Scientist: The target is cingulin: MDKKELQKLEDEHNRKLRDLERLKMDLDDDFHKFSRETDNLLEALSYACRDSSFAEIQPYIFEIENNLDNYHQLYKSRIENVLEARHQENKNFHRKLEEKNV

The starting binder is this nanobody: QVQLVETGGGLVQAGGSLRLSCVASGGIFYIIRMGWFRQAPGKERDFVAGIIWSVGSTYYQDSVKGRFTISRDNAKNTVYLQMNSLKPEDTAVYYCKARGYSIDPSASSNNVWGRGTLVTVSS

Predicted complex (target, then binder):
């Protein structure tokens, strides 16, 4: 592999790693945002229902928290996919280096 | 992982007071709610009091309203239960529960229970 081809391979690998890191950071930020919005919704519910008994508001609290649970599971699955994609990219890059005897 | 440790249980005469504490440690980054449950001998575990963490709004089972007060210390990840005017029917093991989330996808549970603290109210 000539120097120009090796540099191209390295640049592409590094670009893919940067893209995956950006995606991971975006997923983390989205989960934090959703968690803050969940807090805001619970606050609004608490204010709107401040004179209500616990029994009256409990189903709405549970529904709001179930939505966060569902989002949290989606977040975990998507993070696992990003980490697996990073693993596969590193593995593929090292394989290409070995095949080119570099 | 996250752990909850309750303290403050004990023996008290009817009409007396106790203060329970529950400290959350070991990895919850976003506490959504904390609260207290209790289980009397031969009974199911029942809700007592809860607090929505970010806002401080409190909720009580009807049987404890006006006698029990839940409060928090955000900096210490600690919830308190002040129990006044205790009655023999308040005798139970009191459990702390926390609901929260970590951004670490390897973190285990979103719902964590403490091991409990015994409160005995004698007549």
């Amino acid at each position: 592999m000539d120097k120009k081809e090796l540099q191209k391979l390295e640049d592409e690998h590094n670009r893919k790693l940067r893209d995956l890191e950006r995606l991971k950071m975006d997923l983390d930020d989205d989960f934090h945002k959703f968690s803050r919005e969940t807090d805001n919704l619970l606050e609004a519910l608490s204010y709107a229902c401040r004179d209500s008994s616990f029994a009256e508001i409990q189903p709405y609290i549970f529904e709001i928290e179930n939505n966060l649970d569902n989002y949290h599971q989606l977040y975990k699955s998507r993070i696992e996919n990003v980490l697996e994609a990073r693993h596969q990219e590193n593995k593929n890059f090292h394989r290409k280096l070995e095949e080119k005897n570099v | 992982q996250v752990q909850l440790v309750e303290t403050g249980g004990g023996l008290v005469q009817a009409g007396g007071s106790l203060r329970l504490s529950c400290v959350a440690s070991g990895g919850i980054f976003y506490i959504i709610r904390m609260g207290w449950f209790r289980q009397a001998p031969g009974k199911e575990r029942d809700f007592v009091a809860g607090i929505i963490w970010s806002v401080g709004s409190t909720y009580y089972q009807d049987s404890v309203k006006g006698r029990f007060t839940i409060s928090r210390d955000n900096a210490k990840n600690t919830v308190y239960l002040q129990m006044n005017s205790l009655k023999p029917e308040d005798t139970a093991v009191y459990y702390c529960k926390a609901r929260g989330y970590s951004i670490d996808p390897s973190a285990s549970s979103n719902n964590v229970w403490g091991r409990g603290t015994l409160v005995t109210v004698s007549s």

Every structure and binding outcome here is computed, and none is measured.

Scientist: Numbering each chain sequentially, suppose the binder gets Y59M and S102Q. Is that an upgrade?

Colleague: No, a predicted downgrade. In the reference, currently the starting design, CDR2's Tyr59 hydrogen-bonds to target Ser46 and rests against Phe54 and Ile57. CDR3's Ser102 bonds through its backbone to target His72. Methionine lacks tyrosine's ring and hydroxyl, but with no reliable pose, neither edit can be singled out.

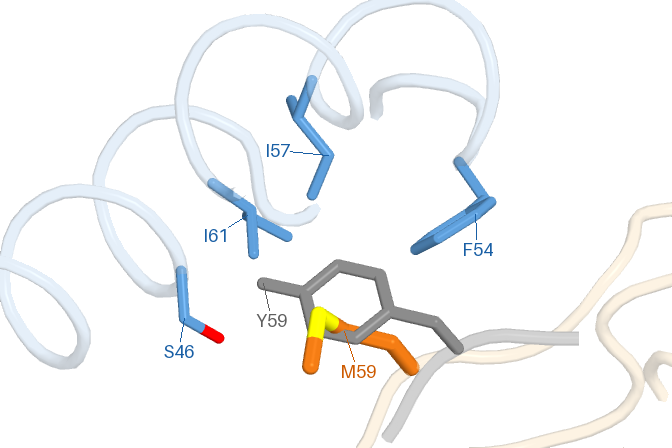
Y59M beside target Ser46, Phe54, Ile57 and Ile61, with the old side chain gray, the new orange and target residues blue. Here and below, any dashes link polar atoms that lie close in one sampled model; the text goes by what most predictions agree on, which may be fewer bonds.

Scientist: Do P105W and A107Q make a better binder?

Colleague: A poorer one, computationally. In CDR3, Pro105 leans on target Ile79, while Ala107 only grazes target Lys76. Larger side chains may crowd this area, though the design's placement is too uncertain to tell.

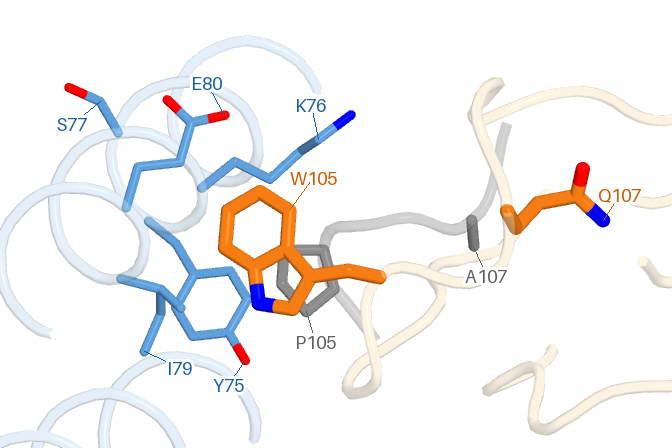
P105W and A107Q near target Tyr75, Lys76 and Ile79.

Scientist: Would Y101W hurt the grip?

Colleague: Yes, predicted binding weakens. CDR3's Tyr101 nestles among target Phe31, Leu68, Asp69 and His72, and hydrogen-bonds to Asp69. Tryptophan finds no dependable pose, perhaps because it matches neither tyrosine's shape nor its hydroxyl.

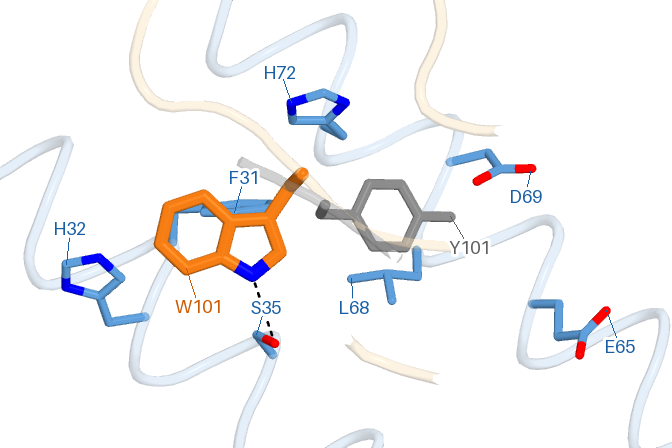
Y101W among target Phe31, Leu68, Asp69 and His72.

Scientist: Is Y30K with S54Y a gain or a loss?

Colleague: A predicted loss, with no convincing pose. CDR1's Tyr30 has no stable contact in the reference, while CDR2's Ser54 touches target Asp39. A ring may be too bulky at 54, but the edits aren't separated.

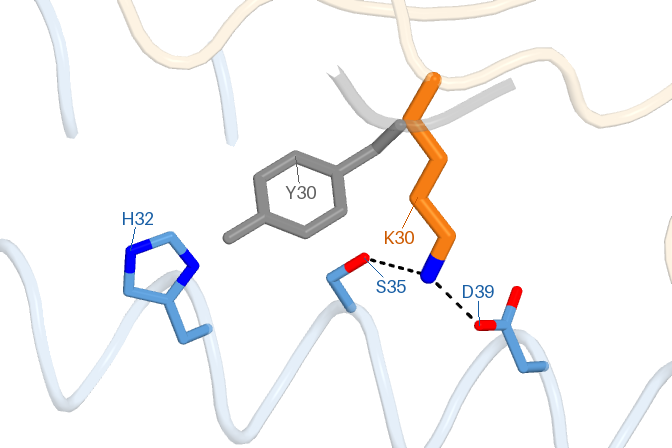
Y30K near target His32, Ser35 and Asp39.

Scientist: Suppose we swap in R99M and P105V. An upgrade?

Colleague: No, a modelled downgrade. CDR3's Arg99 forms salt bridges with target Glu65 and Asp69, and hydrogen-bonds to Glu65's backbone. Methionine cannot supply that charge, and valine removes proline's constraint on the loop. Either might explain the unresolved pose.

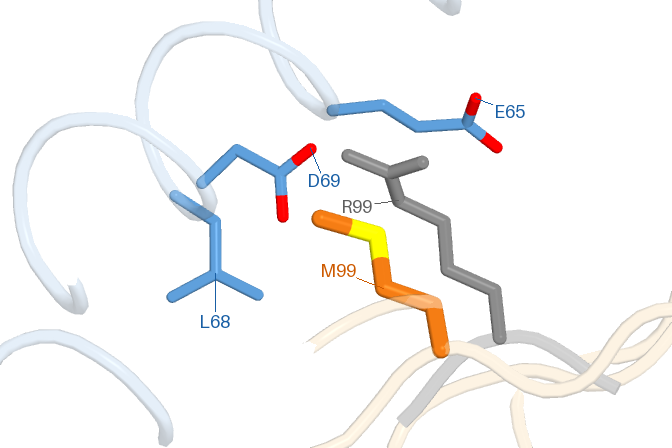
R99M near target Glu65, Leu68 and Asp69.

Scientist: Does the design with Y59H and P105L beat the reference?

Colleague: No, it is predicted to bind worse, and its position is unclear. Histidine may not reach target Ser46 as tyrosine does, and leucine may meet target Ile79 differently from proline.

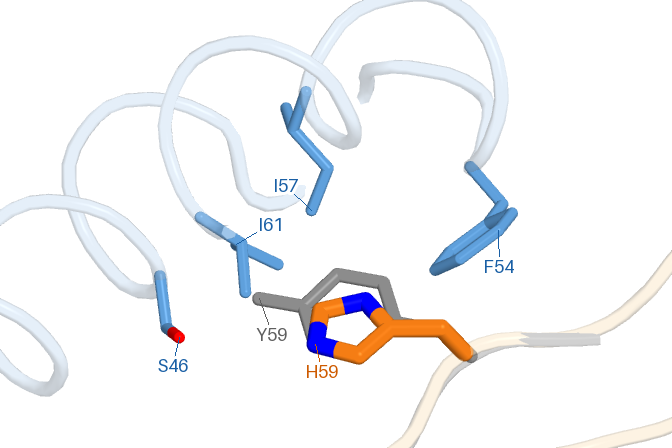
Y59H beside target Ser46, Phe54 and Ile57.

Scientist: Would Y101F plus I103L loosen the hold?

Colleague: Yes, in the predictions. Phenylalanine lacks the hydroxyl for bonding to target Asp69. CDR3's Ile103 bonds to target Tyr75 through its backbone, which leucine could also do. I suspect the hydroxyl, but no trustworthy pose emerges to confirm it.

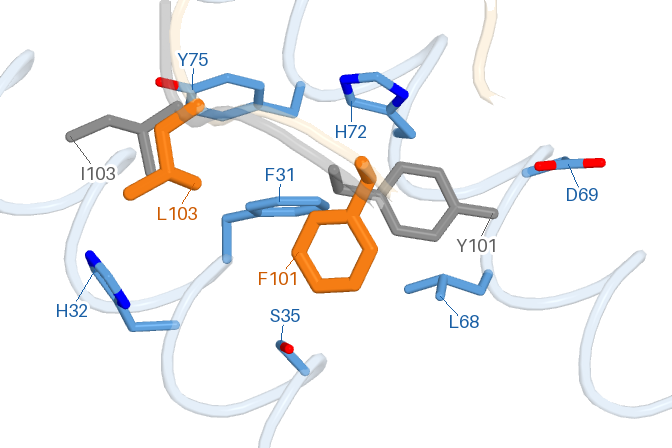
Y101F and I103L near target Phe31, Asp69, His72 and Tyr75.

Scientist: R99E: gain or loss?

Colleague: A large predicted loss, without a credible pose. Glutamate puts a negative charge where arginine pairs with target Glu65 and Asp69, probably turning attraction into repulsion.

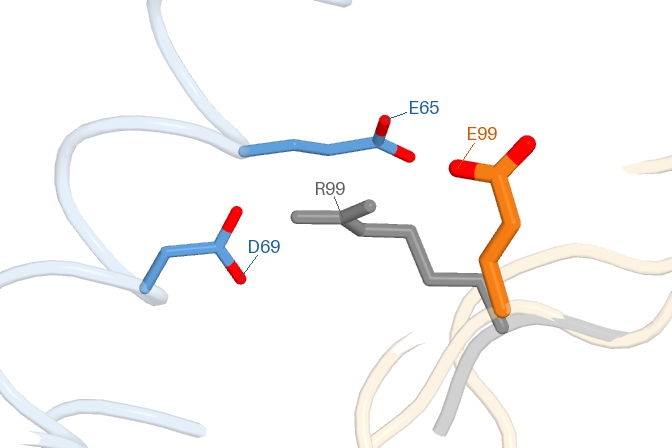
R99E, laid onto the earlier design's pose, beside target Glu65 and Asp69.

Scientist: Would Y30A with N110Y be an upgrade?

Colleague: No, a computed downgrade. Alanine removes a ring with no lasting contact, while tyrosine replaces CDR3's Asn110, which hydrogen-bonds to target His72. Disturbing that bond could matter, though the pose is uncertain.

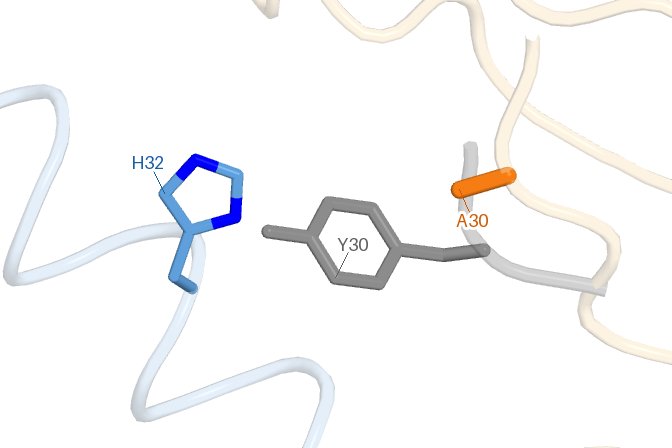
Y30A near target His32.

Scientist: Is N110G a better binder?

Colleague: No, a poorer one in the predictions, with no settled placement. Glycine has no side chain to bond with target His72, and it may also loosen the loop.

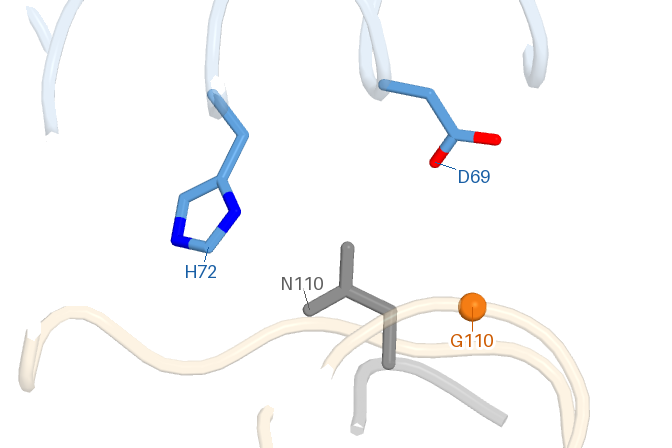
N110G near target Asp69 and His72.

Scientist: Does Y101Q hurt the grip?

Colleague: Yes, it is expected to, and no clear pose forms. Glutamine can hydrogen-bond but has no ring to lay against target Phe31 and Leu68. Together with the tryptophan and phenylalanine designs, this suggests the site wants both tyrosine's shape and its hydroxyl.

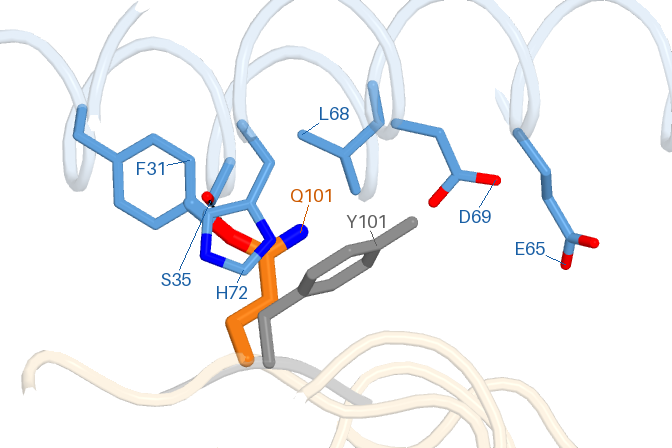
Y101Q among target Phe31, Leu68, Asp69 and His72.

Scientist: Is R99N a gain or a loss?

Colleague: A modelled loss, again with a doubtful pose. Short, neutral asparagine cannot form salt bridges to target Glu65 and Asp69. Polarity alone seems insufficient, although the penalty is milder than for reversing the charge.

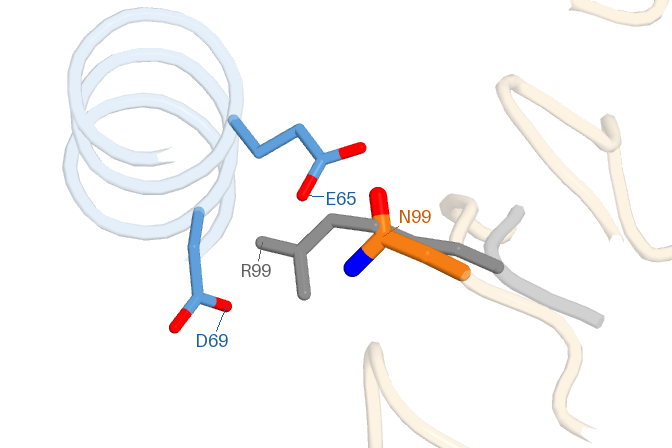
R99N beside target Glu65 and Asp69.

Scientist: Suppose we put in T58P. An upgrade?

Colleague: Yes, a large predicted upgrade, and it becomes the reference. Neither threonine nor proline at this CDR2 position keeps contact with the target. Elsewhere, binder Tyr30 now meets target Thr38 and Leu68, and binder Ile32 reaches target Leu42.

The binder also gives up Arg33's packing against Glu65, Phe47's contact with Phe54, and Tyr59's hydrogen bond to Ser46. Proline may stiffen the backbone and reseat the binder, but these contacts don't fully explain the gain.

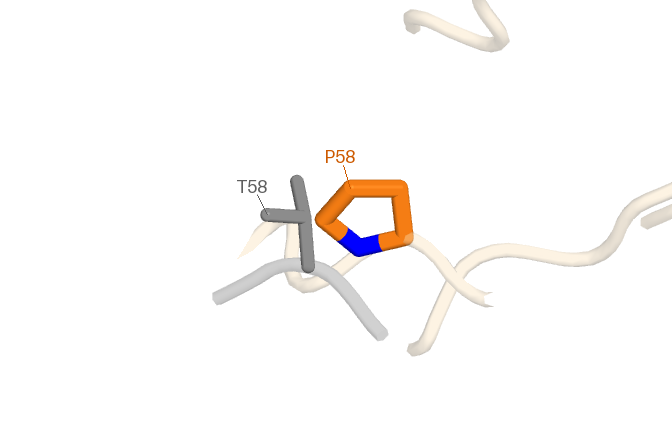
T58P, with no target residue close enough to draw.

Scientist: On that reference, do I32F and I103L make a better binder?

Colleague: Yes, a better one as modelled, and both edits carry forward. CDR1's Ile32 touches target Leu42 and Glu65. Phenylalanine keeps those and adds Thr38, Ile61, Ile64 and Leu68, a largely hydrophobic patch suited to a broad ring. Leu103 retains isoleucine's contacts with target Phe31 and Tyr75, including the backbone bond.

Binder Ile52 gains target Phe54, binder Val55 trades target Ser46 for Leu42, and binder Ala107's backbone bonds to target Lys76, while binder Arg33 leaves target Ile61. Phe32 looks the likelier contributor, but its effect isn't isolated here.

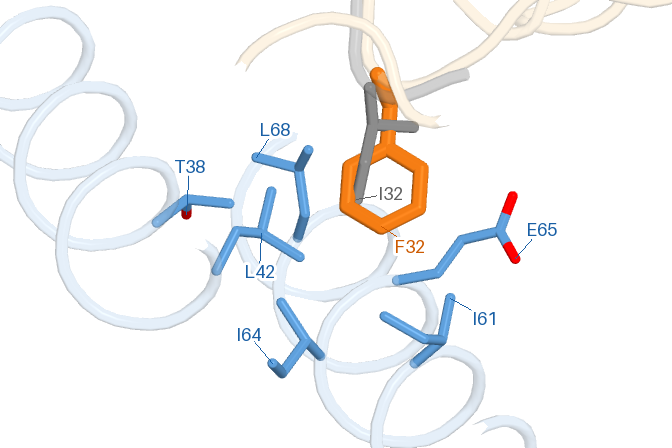
I32F among target Thr38, Leu42, Ile61, Ile64, Glu65 and Leu68.

Scientist: Would F32M hurt the grip?

Colleague: Yes, predicted binding falls sharply, and the pose becomes unreliable. Methionine is hydrophobic too, but slimmer and more flexible. The patch around target Leu42, Ile64 and Leu68 seems to prefer a rigid ring.

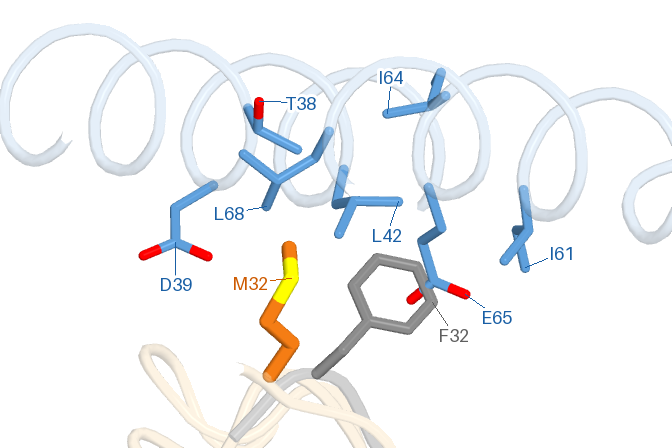
F32M among target Leu42, Ile61, Ile64 and Leu68.

Scientist: R33V with P105D: gain or loss?

Colleague: A large computed loss. CDR1's Arg33 forms a salt bridge with target Glu65, whereas valine holds no contact. Asp105 abandons target Ile79 and only brushes Leu83, perhaps because a charge suits those greasy neighbours poorly. Binder Ile52 also loses target Phe54, and binder Ala107 its bond to Lys76. Either edit could be responsible.

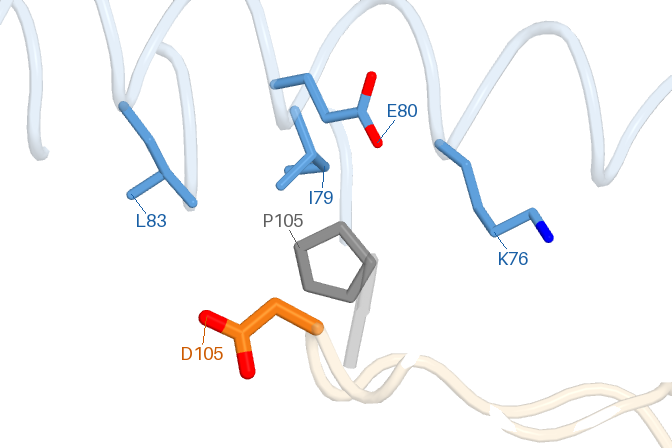
P105D near target Lys76, Ile79, Glu80 and Leu83.

Scientist: Would swapping in Y30S be an upgrade?

Colleague: No, a steep predicted downgrade. In this reference, Tyr30 lies against target Ser35, Asp39 and Leu68, and hydrogen-bonds to Asp39. Serine keeps a hydroxyl but apparently lacks the reach, and makes no stable contact. Binder Phe32 also loses target Ile64, and binder Ile52 loses target Phe54, suggesting that Tyr30 helps seat the wider interface.

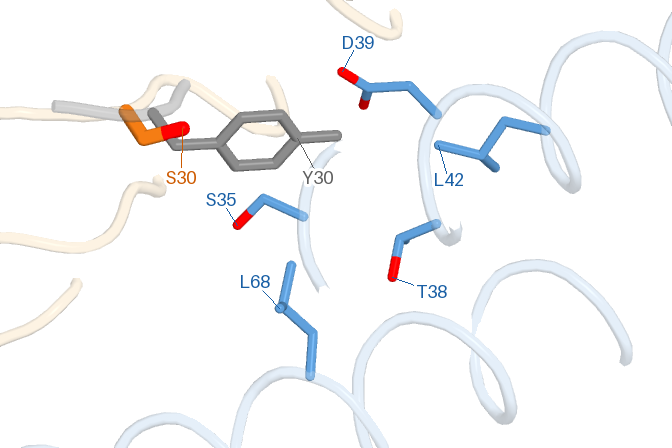
Y30S near target Ser35, Asp39 and Leu68.

Scientist: Which design is best overall?

Colleague: The one carrying T58P, I32F and I103L. It has a confidently modelled interface and is predicted to bind far better than the start: QVQLVETGGGLVQAGGSLRLSCVASGGIFYIFRMGWFRQAPGKERDFVAGIIWSVGSPYYQDSVKGRFTISRDNAKNTVYLQMNSLKPEDTAVYYCKARGYSLDPSASSNNVWGRGTLVTVSS

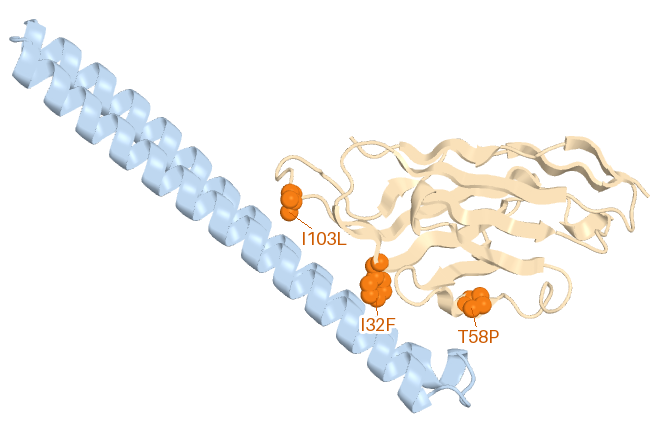
The final complex, with the target pale blue, the binder pale orange and side chains that differ from the start as orange spheres.

Scientist: What does this target want from a binder?

Colleague: The predictions favor aromatic rings against its helices: Phe32 on the hydrophobic patch around target Leu42 and Leu68, and Tyr30 and Tyr101 combining packing with hydrogen bonds to target Asp39 and Asp69, respectively. They favor positive charge facing target Glu65 and Asp69, supplied by Arg99 and probably helped by Arg33.

In the binder's loops, they favor Pro58, apparently for shape, and Asn110 for its bond to target His72. Pro105 and Tyr59 seem worth keeping, though neither is changed alone. Leucine at 103 keeps isoleucine's contacts.

They disfavor shrinking Tyr30, putting a flexible chain at 32, replacing Tyr101, and neutralizing or especially reversing the charge at 99. The lessons drawn from the starting design are less certain, since every losing design made from it lacks a reliable pose.